Side-chain substitutions in a minibinder against a bacterial YCII-related domain-containing protein

The target, a bacterial YCII-related domain-containing protein, had this sequence: MYIVELTYLKPLADIETHLEVHRRYLDEEYASGLFLASGPKVPREGGVILASGGVSRQDLESALSRDPFRRHGLAEYRVTESTPVKTHPAVRDILS

The starting design was an 85-residue minibinder: SNWTSEEIDSQLDAVEDVLIAIDAALKAGDLERALGLIRKAQAMFLKLRSGMNASGAPPEQYETYDRLVRRFADLIREFNERAAQ

Backbone model:
């Protein structure tokens, strides 16, 4: 799986201006099966996207380049790949 | 890569057929069938993306992929609205 950490580079007001378009982008990547879950960080300094390990890192980076937050320079992206070795039964099929 | 342009077009056509079937299942109120087809389409879109990227697909095929994934996102939204009733 991939853990994508977003760190906001602009004030929240600028982030919120693009939030609707960002959410529509996320809906497309949920539909495609690439994104598994996402949400704001606490405190709201950025966000996290959990992505399927079923694609290459290059394919993930290509998909992330289409994020309106990235295109408008609103967030810095950090990608971590992790292979889960222990999983809760309720999420095993999603994460495997 | 191992994918030809013809193989990519065939997969794009196949996933479009699944989207048509999802729409028909939703219109018939068959949420169980719609969900099964949604899961199938998600797997097909993942495979398509990987295959197109590995093959260096031309812009026209990416434009078709993008149109289809947007249709699919709208169908999932409709499914979720119906499932919440």
């Amino acid at each position: 799986m991939y853990i994508v950490e977003l760190t906001y580079l602009k004030p929240l007001a600028d982030i919120e201006t693009h939030l609707e378009v960002h959410r529509r982008y996320l809906d497309e990547e949920y539909a495609s099966g690439l994104f598994l879950a996402s949400g704001p960080k606490v405190p709201r300094e950025g966000g996290v996207i959990l992505a399927s390990g079923g694609v290459s890192r290059q394919d993930l980076e290509s998909a992330l380049s289409r994020d309106p937050f990235r295109r408008h320079g609103l967030a810095e992206y950090r990608v971590t790949e992790s292979t889960p070795v222990k999983t809760h039964p309720a999420v095993r099929d999603i994460l495997s | 890569s191992n994918w030809t342009s013809e193989e990519i077009d065939s997969q794009l056509d196949a996933v479009e057929d699944v989207l048509i079937a999802i729409d028909a299942a939703l219109k018939a109120g068959d949420l169980e069938r719609a969900l099964g087809l949604i899961r199938k389409a998600q797997a097909m879109f993942l495979k398509l993306r990987s295959g197109m990227n590995a093959s260096g697909a031309p812009p026209e095929q990416y434009e078709t992929y993008d149109r289809l994934v947007r249709r699919f996102a709208d169908l999932i939204r409709e499914f979720n609205e119906r499932a919440a009733q």

The site centered on a helical stretch of the target, where acidic D27, E28 and E29 led into Y30 and the small A31 and S32, followed by a loop bearing G33 and L34. From the binder's second helix, Q42 hydrogen-bonded to the backbone of target Y30, while F45 and L46 rested on target S32 and G33, respectively. Binder R49 formed a salt bridge with target E29, close to the like charge of target R66, and binder N53 hydrogen-bonded to target D59. From the third helix, V69 met target S32, F72 and I76 covered target A31, and R70 and R77 paired with target E28 and D27, respectively.

All structures and binding effects described here were computed rather than measured. Each variant was made by substituting residues in the incumbent, the best binder design up to that point, and was compared with it.

1. The variant carrying I76→K and R77→N ranked worse than the starting design. Binder I76 had supplied a nonpolar contact with target A31, and R77 a salt bridge with target D27. The variant could not be placed reliably on the target, so its contacts were unknown. Putting a charge beside a methyl group or removing the ion pair could each have been costly.

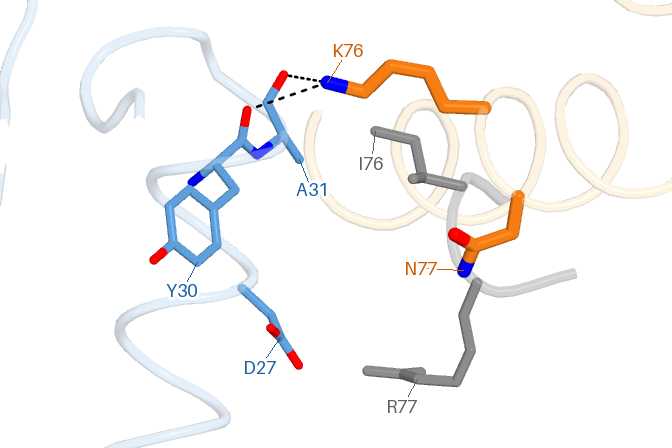
Binder substitutions I76→K and R77→N near target D27, Y30 and A31, with old side chains in gray, new ones in orange and target residues in blue. Only one of the repeated predictions is pictured each time, with dashes for its possible hydrogen bonds; the text goes by what most predictions agree on, which may be fewer bonds.

2. With R49→Y, S50→L and R70→Y, predicted affinity was lower. The two arginines had paired with target E29 and E28, whereas S50 had only grazed target D59. No dependable binding geometry emerged. Neutral tyrosine cannot form a salt bridge, which suggested a poorer match to the acidic helix, although the three effects could not be separated.

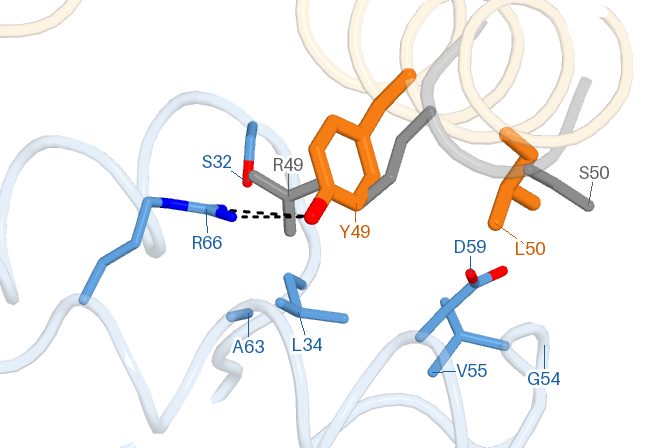
R49→Y and S50→L, with target residues including S32, L34, D59 and R66.

3. The single substitution R49→E was predicted to destabilize the complex. It placed a negative charge where arginine had paired with target E29. The new arrangement was uncertain, but exchanging attraction for repulsion was a plausible cause, and the nearby positive charge of target R66 apparently did not compensate. The starting design remained the incumbent.

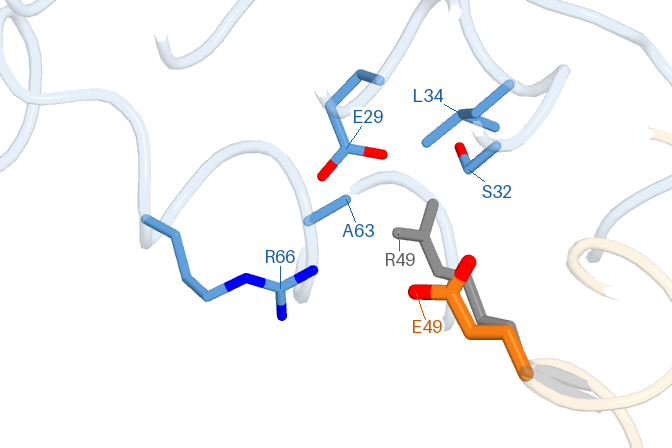
R49→E, overlaid on the earlier design's pose, beside target E29, S32 and R66.

4. Predicted affinity increased with Y65→R, and this variant became the incumbent. The tyrosine, in the third helix, had scarcely reached target S32, and the arginine made no persistent target contact. Elsewhere, binder R49 gained a hydrogen bond to target S32, and binder V69 shifted from target S32 to E28. The benefit may therefore have been indirect, arising from adjusted packing or from added positive charge near an acidic surface.

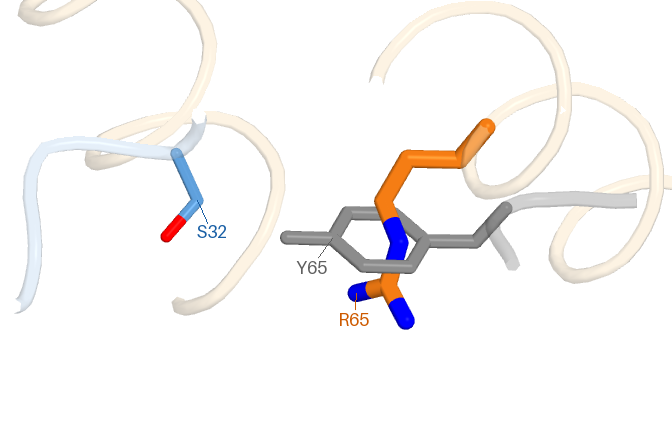
Y65→R, shown with target S32.

5. Together, R49→W and N53→I ranked far worse than the new incumbent. Binder R49 had been pairing with target E29, hydrogen-bonding to target S32 and leaning on target L34, while N53 hydrogen-bonded to target D59. The variant had no well-defined position on the target. Tryptophan lacks the charge and isoleucine the polar side chain for those roles, a likely source of the loss.

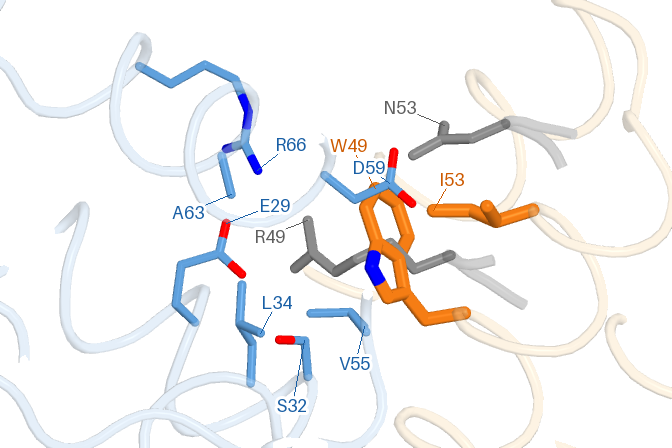
R49→W and N53→I among target residues including E29, S32, L34 and D59.

6. F79→Y left predicted affinity essentially unchanged and was not retained. Neither ring at this third-helix position made lasting contact with the target, so the added hydroxyl presumably had no partner across the interface.

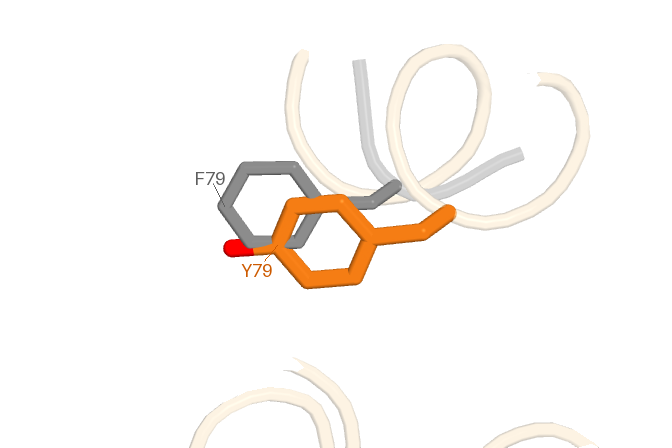
F79→Y, with no target residue near enough to be drawn.

7. The combination of L46→Y, R49→W and N53→S was expected to reduce affinity greatly. It altered three second-helix positions at once: the leucine over target G33, the arginine engaging target E29, S32 and L34, and the asparagine bonded to target D59. No trustworthy model of the complex resulted. Crowding by the larger rings, loss of charge and the shorter reach of serine were all possible causes.

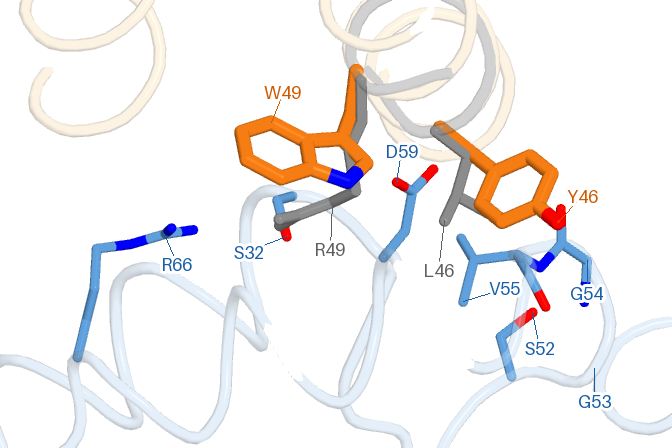
R49→W and L46→Y, overlaid on the earlier design's pose, near target S32, S52, V55 and D59.

8. A73→K alone lowered predicted affinity sharply. The alanine had only brushed target D27 and A31, and a lysine might seem a natural partner for the aspartate. Yet the variant found no convincing fit. One interpretation was that the helices approached too closely here for a long side chain: a residue that makes little contact may still have little room around it.

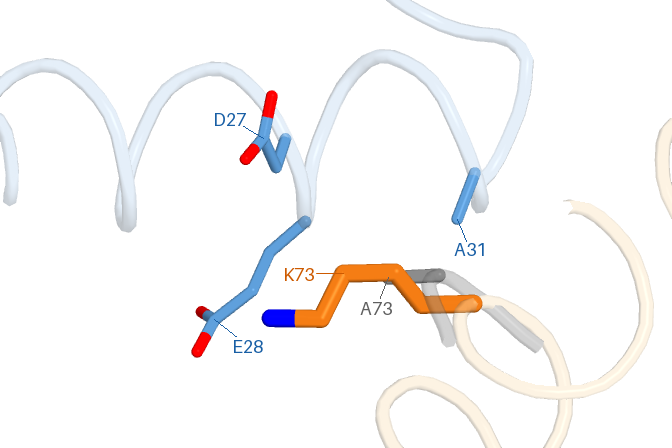
A73→K beside target D27, E28 and A31.

9. The variant with Q42→Y and R70→F ranked much worse. It gave up both the amide that had hydrogen-bonded to the backbone of target Y30 and the charge that had paired with target E28. Where the rings would lie remained unresolved, and either lost interaction, or the added aromatic bulk, could have been responsible.

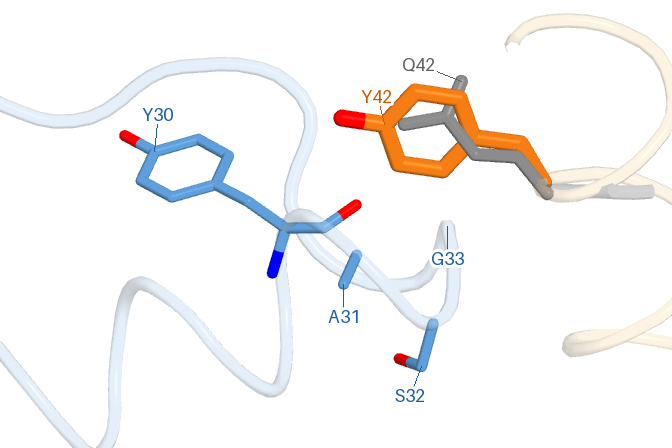
Q42→Y, overlaid on the earlier design's pose, with target Y30, A31, S32 and G33.

10. Predicted affinity decreased steeply with R49→Q, S50→Y and A73→P. Binder S50 and A73 had touched the target only lightly, whereas R49 had held a salt bridge to target E29 that glutamine could not reproduce. Proline also lacks the backbone hydrogen-bond donor that a helix uses and may have distorted the third helix. Without a reliable bound structure, these explanations remained tentative.

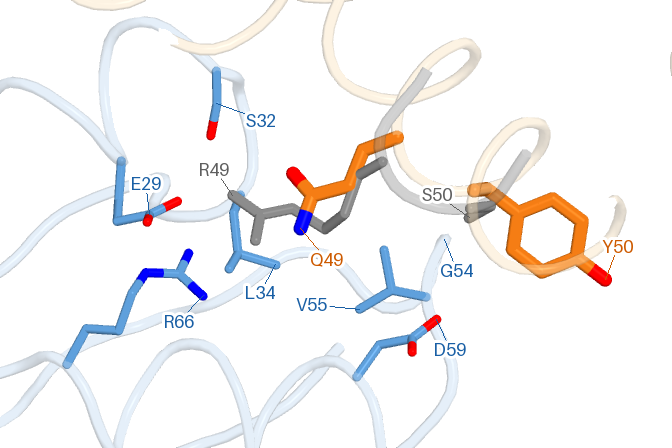
R49→Q and S50→Y, with target residues including E29, S32, G54 and D59.

11. R49→L, A73→Q and I76→W were together predicted to destabilize the complex severely. The binder's placement was again uncertain. Leucine might have imitated the arginine's packing against target L34, but not its polar bonds to target E29 and S32. The other substitutions enlarged two side chains facing target A31 and may have held the helices apart.

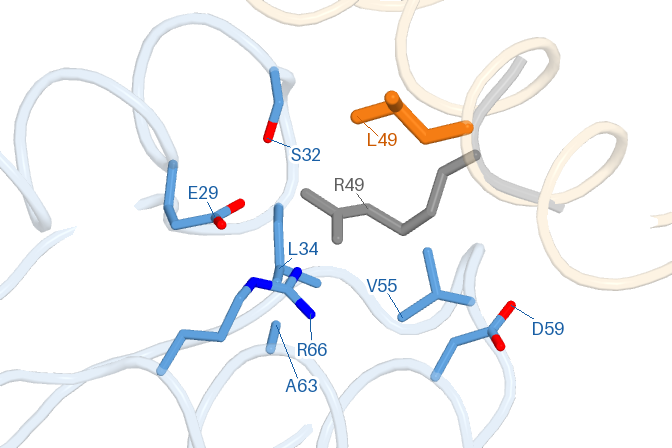
R49→L, overlaid on the earlier design's pose, near target E29, S32 and L34.

12. With R70→W, F72→Y and R77→H, predicted affinity was far lower, and the Y65→R design remained the incumbent. The arginines had formed salt bridges with target E28 and D27, and the phenylalanine had lain against target A31. New contacts could not be assigned. Because tryptophan is neutral and histidine mostly so, lost charge pairing was a reasonable explanation, though the added hydroxyl could also have mattered.

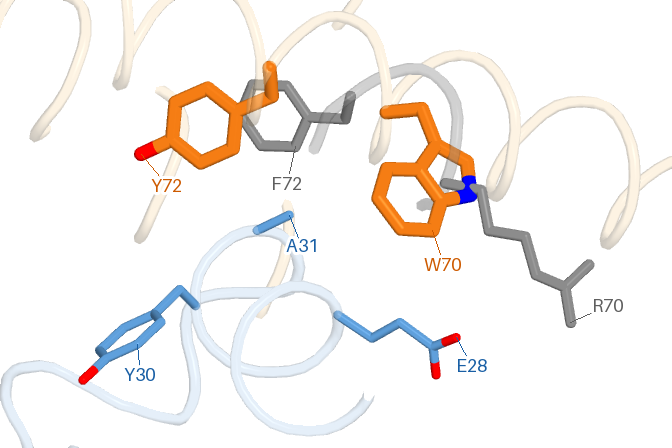
F72→Y and R70→W beside target E28, Y30 and A31.

13. The variant combining F45→Q and F72→A ranked far better and became the incumbent. Glutamine preserved the packing against target S32, alanine kept only a glancing contact with target A31, and binder L46 gained a contact with target L34. Removing bulk may have let the binder settle more comfortably against these small target residues. This comparison alone did not show which substitution helped.

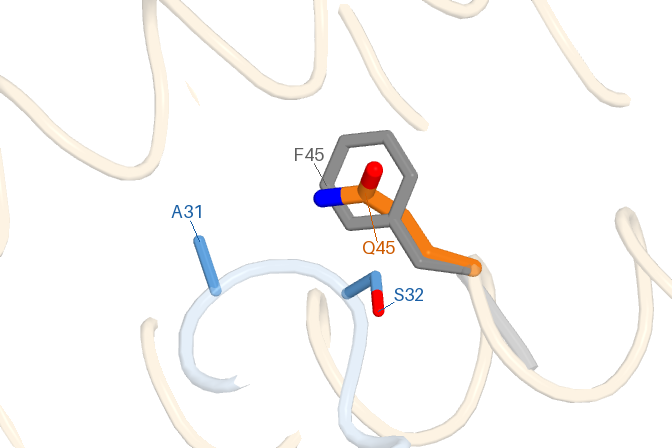
F45→Q next to target A31 and S32.

14. W3→M, Q45→F and P58→S were together expected to enhance affinity, and all were carried forward. Binder positions 3 and 58 lay in loops and made no sustained target contact before or after. The restored F45 rested on target S32, binder V69 regained its contact with that serine, and binder L46 lost its contact with target L34. These shifts did not clearly explain the gain. Because the design improved with phenylalanine back at position 45, however, F72→A seemed the likelier source of the preceding advance.

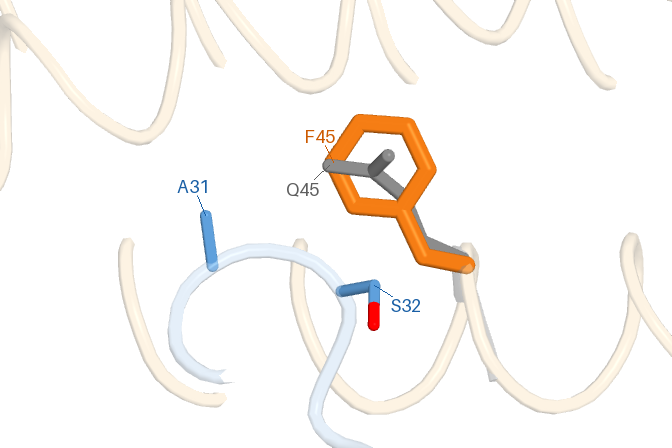
Q45→F next to target A31 and S32.

15. On its own, L46→N caused a large decrease in predicted affinity. Like leucine, asparagine lay against target G33, and it even added a hydrogen bond to that residue's backbone. An amide must shed bound water to enter an interface, and the new bond may not have repaid that cost or replaced leucine's nonpolar surface. An additional hydrogen bond was thus no guarantee of a better design.

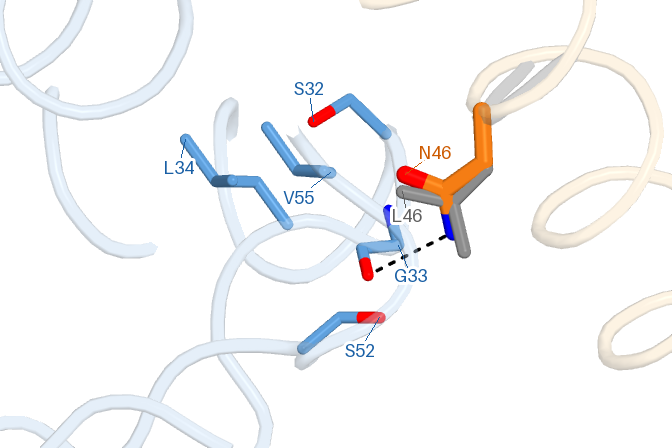
L46→N among target S32, G33, L34, S52 and V55.

16. The variant with D9→T and D23→E ranked about the same as the incumbent, which was kept. Both positions belonged to the first helix, and neither the old nor the new residues engaged the target consistently. Removing one negative charge and lengthening another acidic side chain there had little net effect.

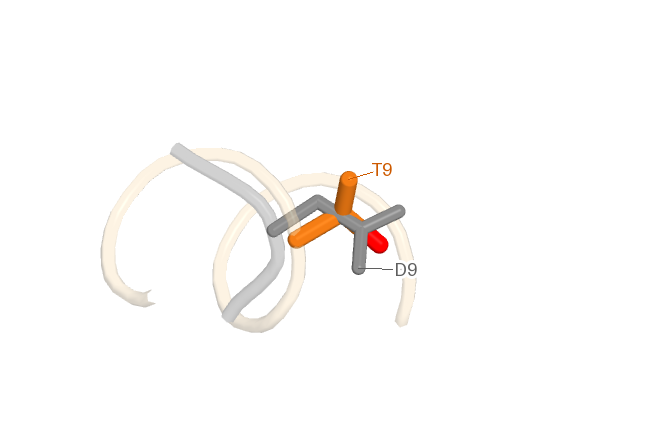
D9→T, with no target residue close enough to appear.

17. Predicted affinity was much lower with Q42→M, R70→Y and A72→V. Methionine packed against target A31 and G33 but lost the hydrogen bond to the backbone of target Y30. Tyrosine lay against target E28, as arginine had in the incumbent, but without a complementary charge, and valine made fuller contact with target A31. Binder L46 also reached target S52, while binder A73 lost its packing against target D27. The added nonpolar contacts apparently did not offset the losses, and valine may itself have reintroduced crowding.

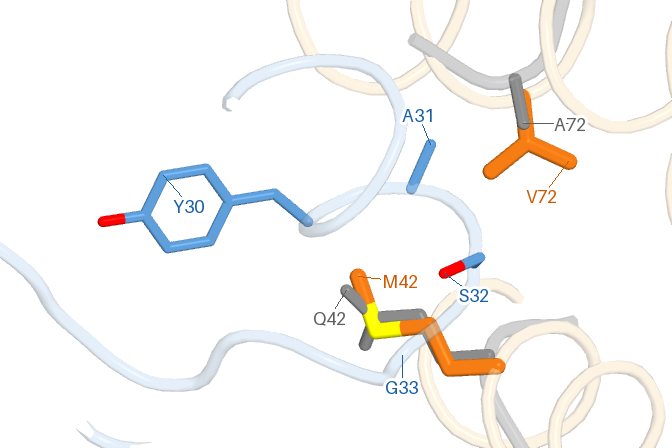
Q42→M and A72→V, with target Y30, A31, S32 and G33.

18. A72→L, I76→F and R77→D were predicted to destabilize the complex substantially. Leucine gained packing against target A31, but phenylalanine failed to keep the contact that I76 had made there. Binder R77 had paired with target D27 despite the nearby positive charge of target R24, whereas aspartate set one acid beside another. Binder A73 again lost its contact with target D27. Repulsion and excess bulk may both have disturbed the seating of the third helix.

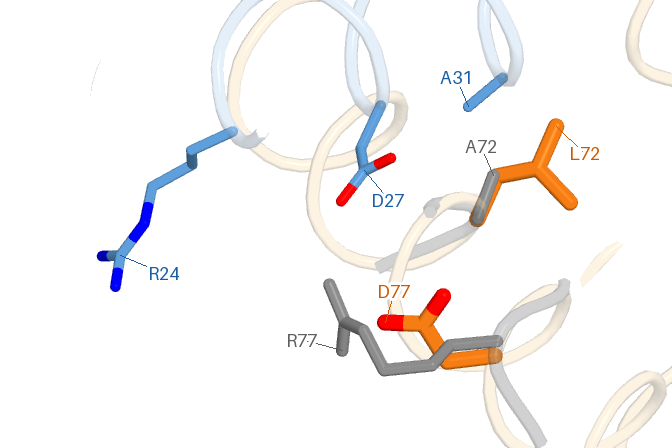
R77→D and A72→L near target R24, D27 and A31.

19. The pair R49→A and N53→R ranked far worse and was not adopted. The new R53 formed a salt bridge with target D59 and packed against target Q58 and D59. Alanine, however, lost the contacts with target E29, S32 and L34 and merely skimmed target D59, while binder R65 came near the like charge of target R66. A salt bridge at a new location seemed a poor exchange for the several roles of R49.

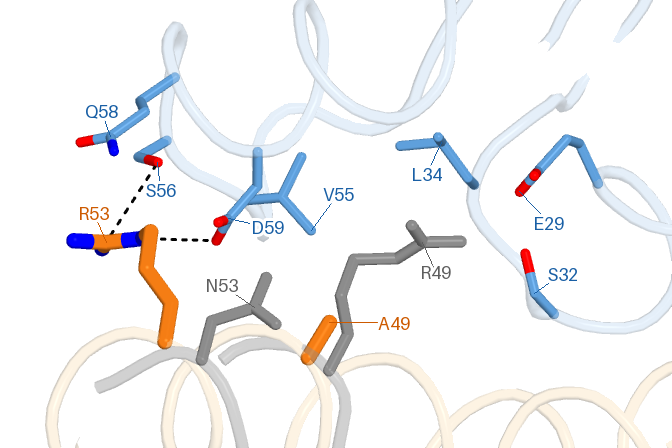
R49→A and N53→R, with target residues including E29, S32, L34, Q58 and D59.

The best design overall was variant 14, which had this sequence: SNMTSEEIDSQLDAVEDVLIAIDAALKAGDLERALGLIRKAQAMFLKLRSGMNASGASPEQYETRDRLVRRAADLIREFNERAAQ

It differed from the start by W3→M, P58→S, Y65→R and F72→A, position 45 having returned to phenylalanine. It ranked far better than the starting design, and its interface was predicted with confidence.

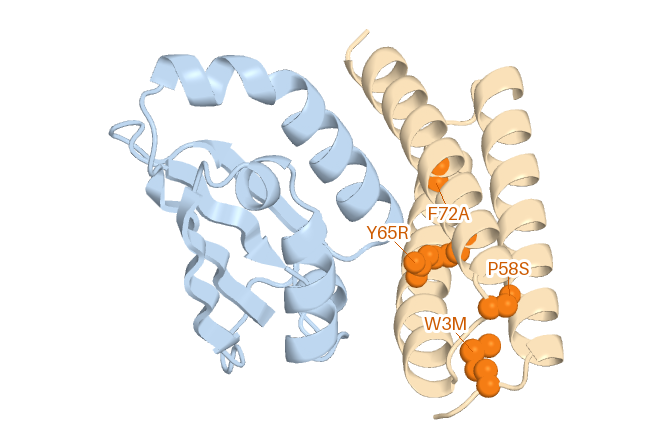
The whole final complex, with the target in pale blue, the binder in pale orange and the side chains that differ from the start as orange spheres.

Taken together, the predictions favored a binder that met the target's acidic helix with positive charge. Arginine at binder position 49 had the strongest support: it engaged target E29, S32 and L34, and every variant that replaced it ranked worse, although only R49→E tested it alone. The favored design also kept R77 paired with target D27, R70 against target E28, and the amides Q42 and N53 hydrogen-bonded to the target's Y30 backbone and D59, respectively. Evidence for these four came only from combined substitutions. Arginine was also preferred to tyrosine at binder position 65, without a direct contact to explain it.

Over target A31, S32 and G33, the predictions favored nonpolar packing from binder F45, L46, V69 and I76, with alanine at positions 72 and 73, probably to allow close approach. Binder position 45 also accommodated glutamine, and the substitutions tried at positions 9, 23 and 79 made little difference. The changes to avoid, on these predictions, were acidic residues facing target D27 or E29, asparagine in place of binder L46, aromatic rings in place of the binder's interfacial arginines, and added bulk at binder positions 72, 73 and 76.